Notebook on a nanobody against a type III secretion apparatus protein from Sodalis

The target was a type III secretion apparatus protein from Sodalis, possibly a single domain of it. Type III secretion systems are the syringe-like machines with which many bacteria deliver proteins into host cells. The surface covered by the binder was helical. One stretch ran from T36 to A54 and offered L39, K40, G43, E44, Q46 and W47; the other ran from R78 to E92 and offered S81, R82 and A85. It was therefore a mixed surface, with greasy and aromatic patches set among charged side chains, several of them arginines.

Target sequence: MPLIRDIERLSARCELRCRTLTATLAALARQRETLTSRLKTLGEQQWAVARQTALVRPQGVVDRRALMLHQQRLMALREESRRLADRQRQMEQAVLALDKQQREVLGQRRAWQRKREKYDGWLERQRHANRLMQLYRQETETEEMMTWNRSQG

The binder was a nanobody, a single antibody domain that reaches its target mainly through three loops, CDR1, CDR2 and CDR3. Its residues are numbered sequentially along the chain shown, not by an antibody scheme.

Starting binder sequence: QVQLVESGGGLVQPGGSLRLSCAASGFPLEYSIMGWFRQDPGKEREFVAALGPGGGSTAYADSVKGRFTISRDNAKNTLYLQMNNPKPEDTAVYYCARIIFMSGGFKRAEYYYWGQGTQVTVSS

Folding the sequences together gives this model.
């Protein structure tokens, strides 16, 4: 039969594992917050570039040089937009990787929590049974003392 | 993995209303430039509306300004187009898209992702 001390040790180990995984989840949440804040900023930058490219028009007297400068401006804005979009995509992939990692860690913690609950449940039942046996022995000892006293008396 | 699914299309009478939905999965809409486009058979896609990240900035084609409203529900990761007072000229297949570049008064756009479209027919 397992000793209560052995099961207490196993429960404590499960508890420690759960606490470690909780700390990991907190760290992942902070990393995710940083990435989503940067994603918001990149999106605002992308919108600003898109507004600029939607409004850019040739100005003044239109000659060959003015048209070339206009096209150069549009190409620069398009390239900036592509760079921002590439960065957004990279950060979105990082967020997806963090979300996957979070799901895995949550599953691990749930498994350890279930193990801890089983050990704690067994411990509670055993302690209760021991308490009832202690009370039974006390009652039996009292009855034996009373019976013995009557047989003397 | 990324998916955009349009819904809510159908037949509508002039002067009525219709609300299109675009459910997104695989990326959060909140941080993206999202837009609605429409296309008649045999023609190029036409810009309808765009919504910037955070939800505060919008752009509309002149033909729909004042009648259509673009919006987003971050909790459902869903983009909407509210079509009030539709006209027969609004008849088209409507697509939602994630936009990366726009030029020429919003006539030209480059996209990451497209939905499959939902048909809107405004009776004449």

No measured binding data enter this account; the structures and the effects alike are predictions. Each variant was made from the running best, which at the outset was the starting binder.

1. All told, the I33D variant was predicted to bind the target far more weakly than the running best, which stayed as it was. Binder residue I33 sits in CDR1, and in the starting model its side chain lay against target residues Q46 and W47. With aspartate there, the modelled complex was too uncertain for any contact to be read. A likely reason is that a charged side chain is a poor replacement for a greasy one beside the large aromatic face of W47.

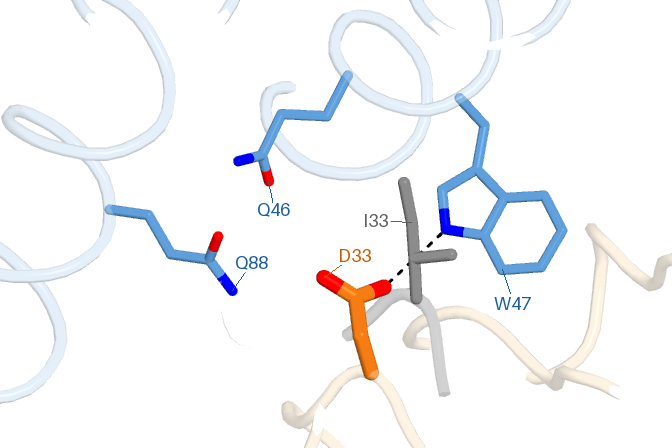
Close-up of I33D, with the old side chain in gray, the new one in orange and target residues Q46, W47 and Q88 in blue. Here and below, any dashes link polar atoms that lie close in one sampled model; the text counts only contacts that most of the models share.

2. Binding of this binder to the target, given E110G, was predicted to stay about level with the running best, and the substitution was not carried forward. E110, in CDR3, had formed salt bridges with target residues R78 and R82. Glycine has no side chain to replace them, and no lasting contact was modelled at the position. The loss of two charge pairs at so little predicted cost suggests that they added little net strength in this design, perhaps because pairing charges also means stripping water from them.

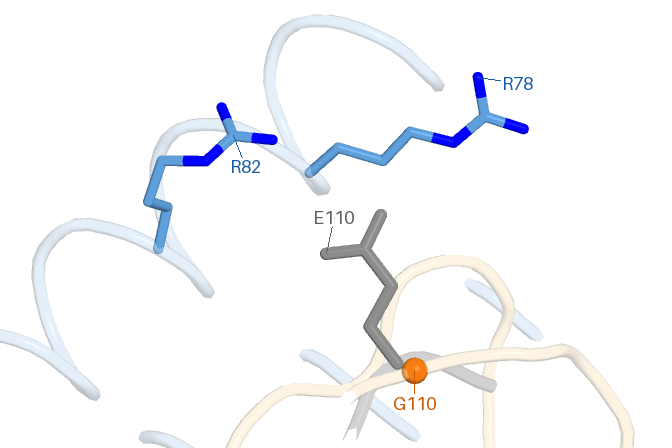
Close-up of E110G with target residues R78 and R82.

3. Computed annotation for A59E: affinity-neutral, about equal to the running best, which was kept. A59, in CDR2, had made only slight contact with target residue W47. The longer glutamate lay against W47 and formed a salt bridge with R51 of the target, while Y112 of the binder newly packed against R89. On paper this was a richer interface, yet the prediction did not reward it. The contacts alone do not explain why.

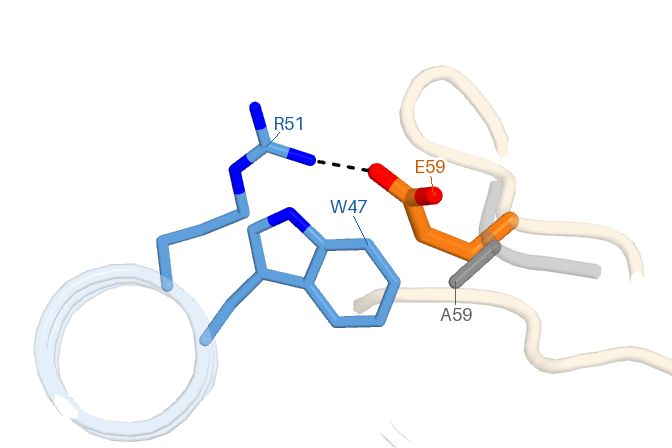
Close-up of A59E with target residues W47 and R51.

4. All told, the P53V+Y112W variant was predicted to bind the target about as well as the running best, so neither substitution was carried forward. P53, in CDR2, had rested on G43, E44 and W47 of the target; valine touched K40 and G43 instead. Y112, in CDR3, had packed on A85 and hydrogen-bonded to its backbone; tryptophan moved over to R89. Binder residue E30 also gained a salt bridge with K40. Old contacts were traded for new ones with no clear net change, and because the two substitutions came together, a gain from one could have hidden a loss from the other.

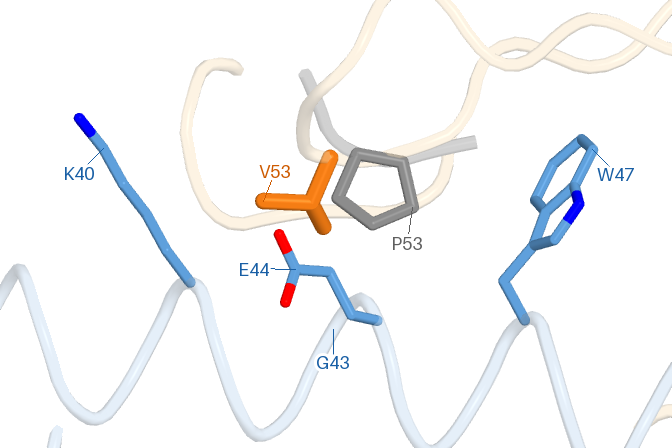
Close-up of P53V with target residues K40, G43, E44 and W47.

5. Binding of this binder to the target, given G52M, was predicted to drop below the running best, which was retained. G52, in CDR2, had only grazed W47. Methionine packed on that tryptophan, but the neighboring P53 lost its contact with E44. The likely reading is one of size: a long side chain where there had been none gained a contact of its own while disturbing the fit of the loop around it.

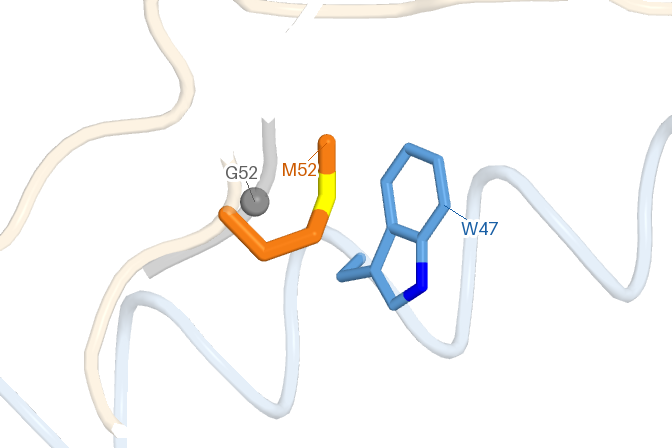
Close-up of G52M with target residue W47.

6. Computed annotation for M102F: affinity-neutral, about the same as the running best, which did not change. M102, in CDR3, had contributed through its backbone, which hydrogen-bonded to target residue T53. In the variant that bond was gone, and the phenylalanine side chain packed on A50 instead. A greasy contact in place of a polar one may have roughly balanced the account.

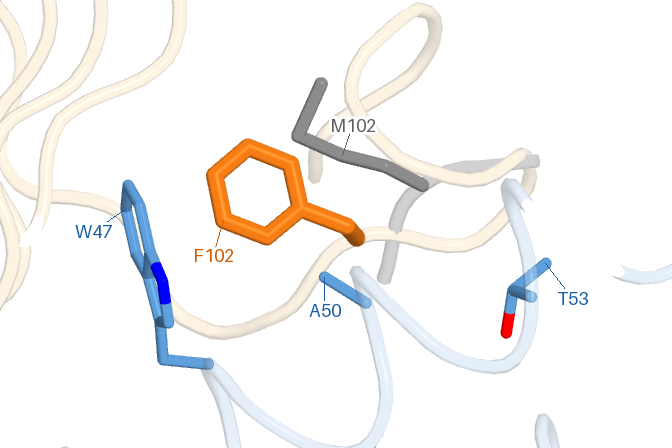
Close-up of M102F with target residues W47, A50 and T53.

7. All told, the R98G variant was predicted to bind the target far more weakly than the running best, and the arginine was kept. R98, in CDR3, had formed a salt bridge with target residue E92. Glycine can offer no such charge, and the modelled complex became too uncertain to assign contacts. The result fits a need for positive charge opposite E92, although glycine also removes the whole side chain and may loosen the loop, so charge cannot be singled out.

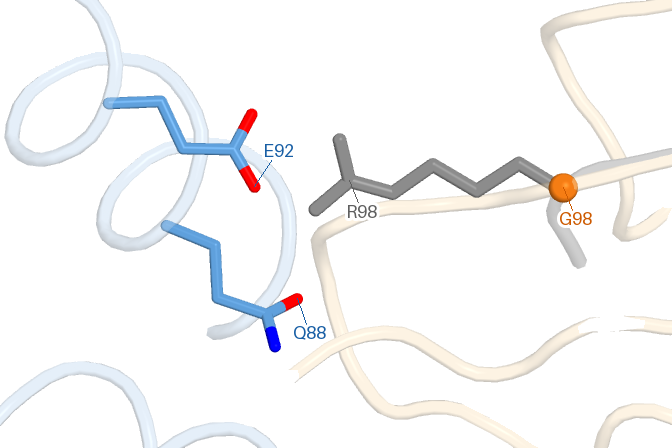
Close-up of R98G, with the variant laid onto the earlier design's pose and target residues Q88 and E92 shown.

8. Binding of this binder to the target, given Y31M+S57F, was predicted to drop relative to the running best, and neither substitution was carried forward. Y31, in CDR1, had packed on T36, L39 and K40; methionine kept the first two and lost K40. S57, in CDR2, had hydrogen-bonded to W47 and packed on it; phenylalanine packed on both E44 and W47, without the hydrogen bond. The variant gave up an aromatic ring at one position and a polar contact at the other, and either loss could lie behind the result.

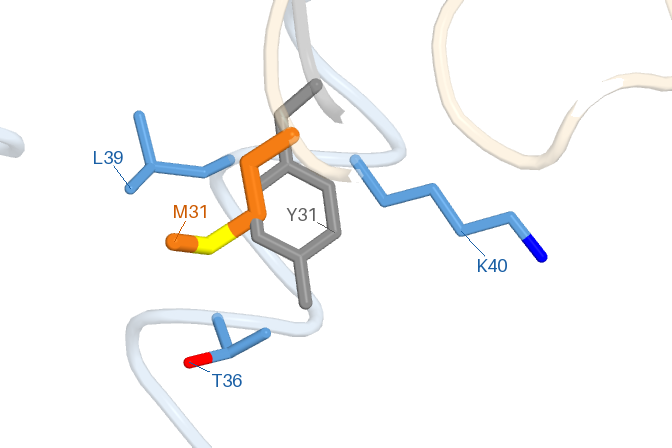
Close-up of Y31M with target residues T36, L39 and K40.

9. Computed annotation for E30Q+S103A: affinity-enhancing, and this variant became the new running best. Neither position explained the gain directly. E30, in CDR1, had no lasting contact with the target, and Q30 had none either. S103, in CDR3, lay at the edge of T53, and A103 did the same. The changes appeared elsewhere: R98 gained a hydrogen bond to Q88, and Y112 both packed on R89 and hydrogen-bonded to it. The two substitutions may have let the loops settle slightly differently, but their separate shares are unknown.

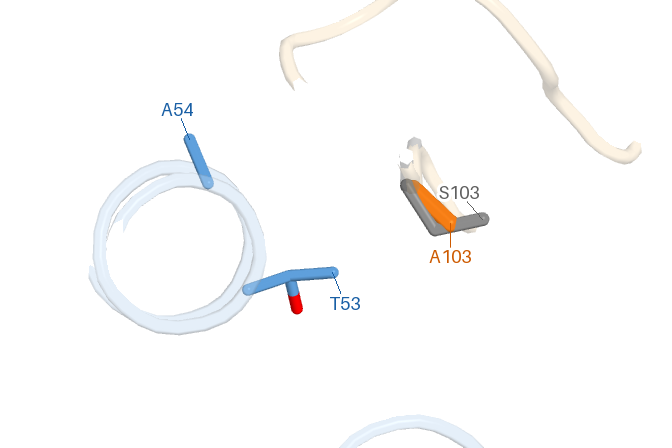
Close-up of S103A with target residues T53 and A54.

10. All told, the F101G variant was predicted to bind the target more weakly than the running best, which still carried E30Q and S103A. F101, in CDR3, had packed on T53, L77, R78 and S81 of the target. Glycine only brushed Q46 and S81, and the binder shifted in its modelled pose. A50 and A59 moved onto W47, and the backbone of M102 bonded to S81, but hydrogen bonds from Y31 and R98 to Q88, and from I100 to S81, were lost. The plain inference is that the aromatic ring filled space that glycine left empty.

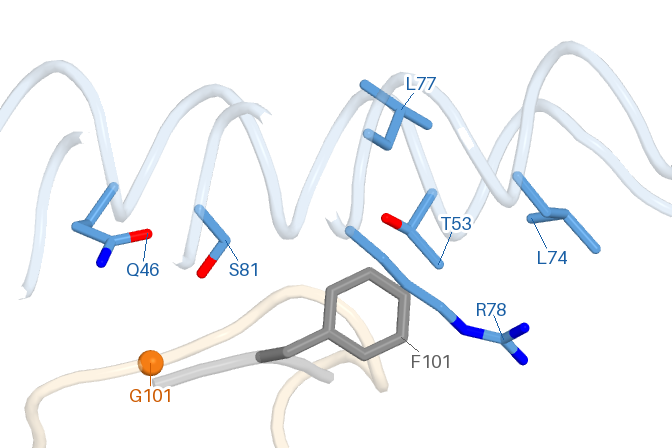
Close-up of F101G with target residues Q46, T53, L74, L77, R78 and S81.

11. Binding of this binder to the target, given Y112D, was predicted to rise above the running best, and the substitution was carried forward. In CDR3, Y112 had packed on A85 and R89 and hydrogen-bonded to R89. Aspartate gave up the packing and formed a salt bridge with R89. Elsewhere P28 came to rest on L39, S32 hydrogen-bonded to Q88, and P53 exchanged E44 for W47, while the backbone bond from I100 to S81 was lost. The simplest reason is charge: a negative side chain suits an arginine neighbor.

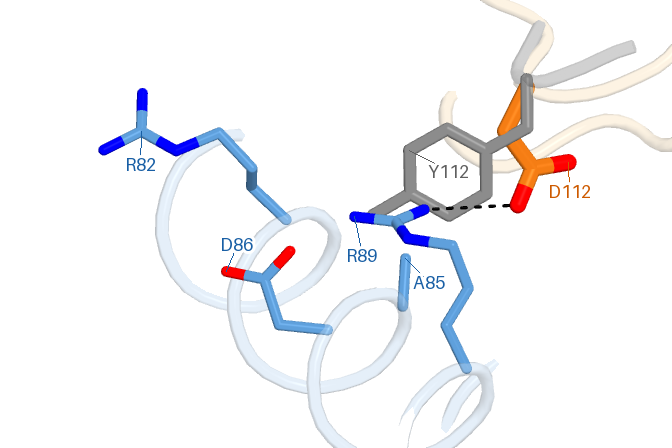
Close-up of Y112D with target residues R82, A85, D86 and R89.

12. Computed annotation for S57V+E110Q: strongly affinity-reducing against the running best, which now held E30Q, S103A and Y112D and did not change. V57 still packed on W47, as S57 had. At position 110, glutamate had packed on R78 and formed a salt bridge with it, whereas glutamine kept no lasting contact. F101 also lost T53, although the backbone of I100 regained its bond to S81. The missing charge opposite R78 is a candidate cause, but E110G had looked neutral in the starting binder, and this pair does not separate the two substitutions.

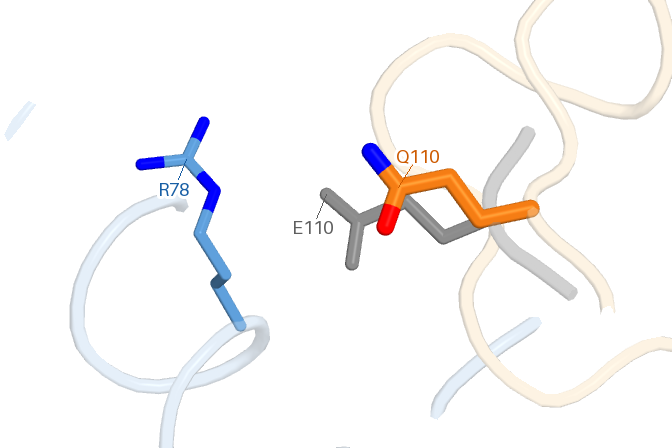
Close-up of E110Q with target residue R78.

13. All told, the Y31E variant was predicted to bind the target far more weakly than the running best, so Y31 stayed. Its ring had packed on T36, L39 and K40. Glutamate still touched L39 and K40, and its backbone hydrogen-bonded to Q88, but P28 lost L39 and R98 lost its hydrogen bond to Q88. Although K40 is positively charged, no salt bridge to it was modelled. A charged, non-aromatic side chain was probably a poor substitute for a ring that had packed partly on greasy L39.

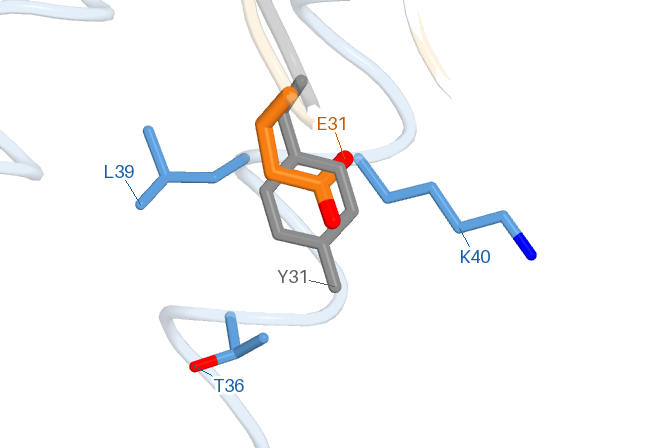
Close-up of Y31E with target residues T36, L39 and K40.

14. Binding of this binder to the target, given Y31T+F101Q, was predicted to drop sharply from the running best, and both aromatic residues were kept. T31 still reached T36, L39 and K40, but with a much smaller side chain. F101 had packed on T53, L74, R78 and S81, while Q101 only skimmed R78, S81 and R82. The modelled pose shifted: A50 and A59 gained W47 and P53 gained E44, but F27 lost E92, P28 lost L39 and S32 lost Q88. The loss of two aromatic rings at once fits the fall, though not how much each contributed.

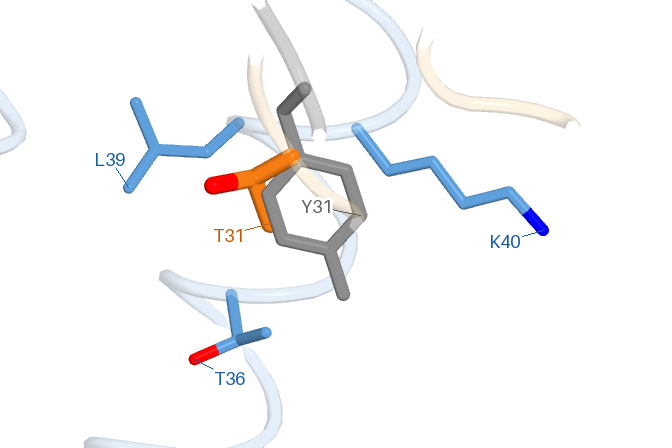
Close-up of Y31T with target residues T36, L39 and K40.

15. Computed annotation for I100V: affinity-neutral, about the same as the running best, which was retained. I100, in CDR3, had packed on A85 of the target, and valine did the same. The only other change noted was that P28 lost its contact with L39. Valine is slightly smaller than isoleucine but just as greasy, which probably explains why so little changed.

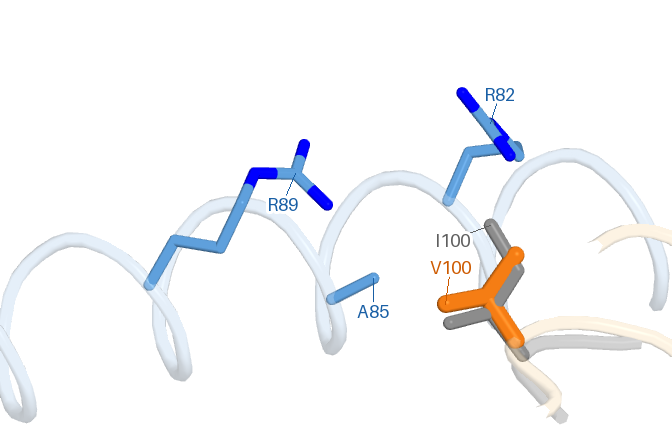
Close-up of I100V with target residues R82, A85 and R89.

16. All told, the Y31F variant was predicted to bind the target about as well as the running best, and Y31 was left in place. Phenylalanine differs from tyrosine only in lacking the hydroxyl group, and it packed on the same T36, L39 and K40. S32 lost its hydrogen bond to Q88 without a clear predicted cost. The inference is that the ring matters more here than the hydroxyl.

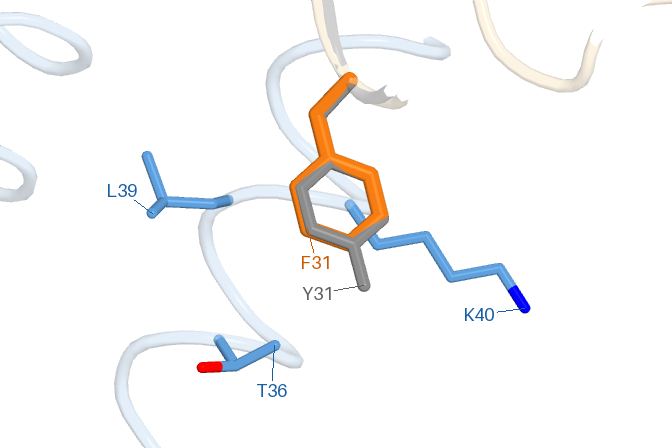
Close-up of Y31F with target residues T36, L39 and K40.

17. Binding of this binder to the target, given D112W, was predicted to drop below the running best, which kept its aspartate. D112 had held R89 through a salt bridge; tryptophan packed on A85 and R89 instead. The modelled pose shifted, with A50 reaching W47 and P53 trading W47 for E44, while P28 lost L39 and S32 lost Q88. Tryptophan can cover an arginine but cannot pair with its charge, which is a plausible reason for the fall.

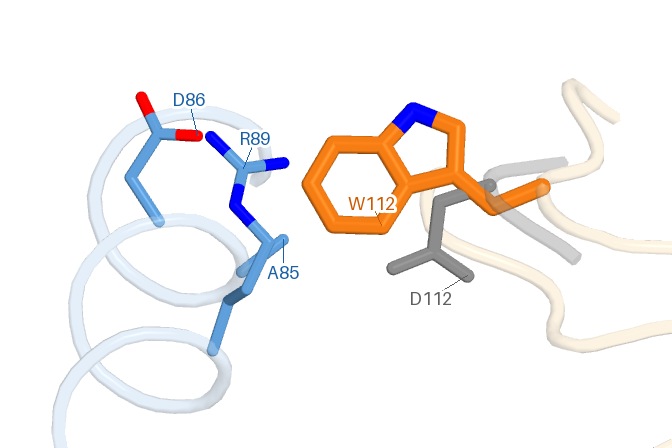
Close-up of D112W with target residues A85, D86 and R89.

The overall best was the variant from the eleventh trial, which carried E30Q, S103A and Y112D. It was predicted to bind far more strongly than the starting binder, and its modelled interface was held with moderate confidence.

Final binder sequence: QVQLVESGGGLVQPGGSLRLSCAASGFPLQYSIMGWFRQDPGKEREFVAALGPGGGSTAYADSVKGRFTISRDNAKNTLYLQMNNPKPEDTAVYYCARIIFMAGGFKRAEYDYWGQGTQVTVSS

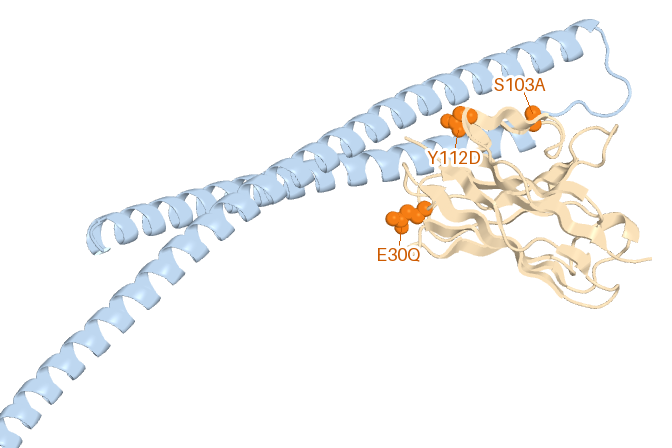
The whole final complex, with the target in pale blue, the binder in pale orange and the side chains that differ from the start as orange spheres.

What this target wants from a binder, as far as the predictions favor anything, begins with greasy and aromatic side chains at a few positions. Position 31 favored an aromatic ring against T36, L39 and K40: tyrosine and phenylalanine were about equal, and glutamate was costly. Methionine and threonine also appeared in weaker variants, but each came with a second substitution. Position 33 favored a greasy side chain beside Q46 and W47, and aspartate there was among the most damaging changes. Position 101 favored a large aromatic residue near T53, R78 and S81, since glycine alone weakened the prediction. Position 100 accepted either isoleucine or valine against A85.

Charge mattered where it met its opposite. The predictions favored arginine at 98, near E92 and Q88, and aspartate at 112, facing R89, where tyrosine and tryptophan both ranked lower in direct comparisons. Not every salt bridge paid: the one added by A59E brought no clear gain, and those removed by E110G brought no clear loss in the starting binder. Whether E110 matters more in the final design remains open, because E110Q was tried only together with S57V.

Other positions call for restraint. Glycine at 52 was better left alone than replaced with methionine, while 102 tolerated either methionine or phenylalanine. Positions 53 and 57 were changed only in company, so their own preferences are unresolved. E30Q and S103A helped as a pair, with no direct contact to explain it. The predictions advise against putting a negative charge at 31 or 33, stripping 98 or 101 back to glycine, or judging a substitution by the number of contacts it adds.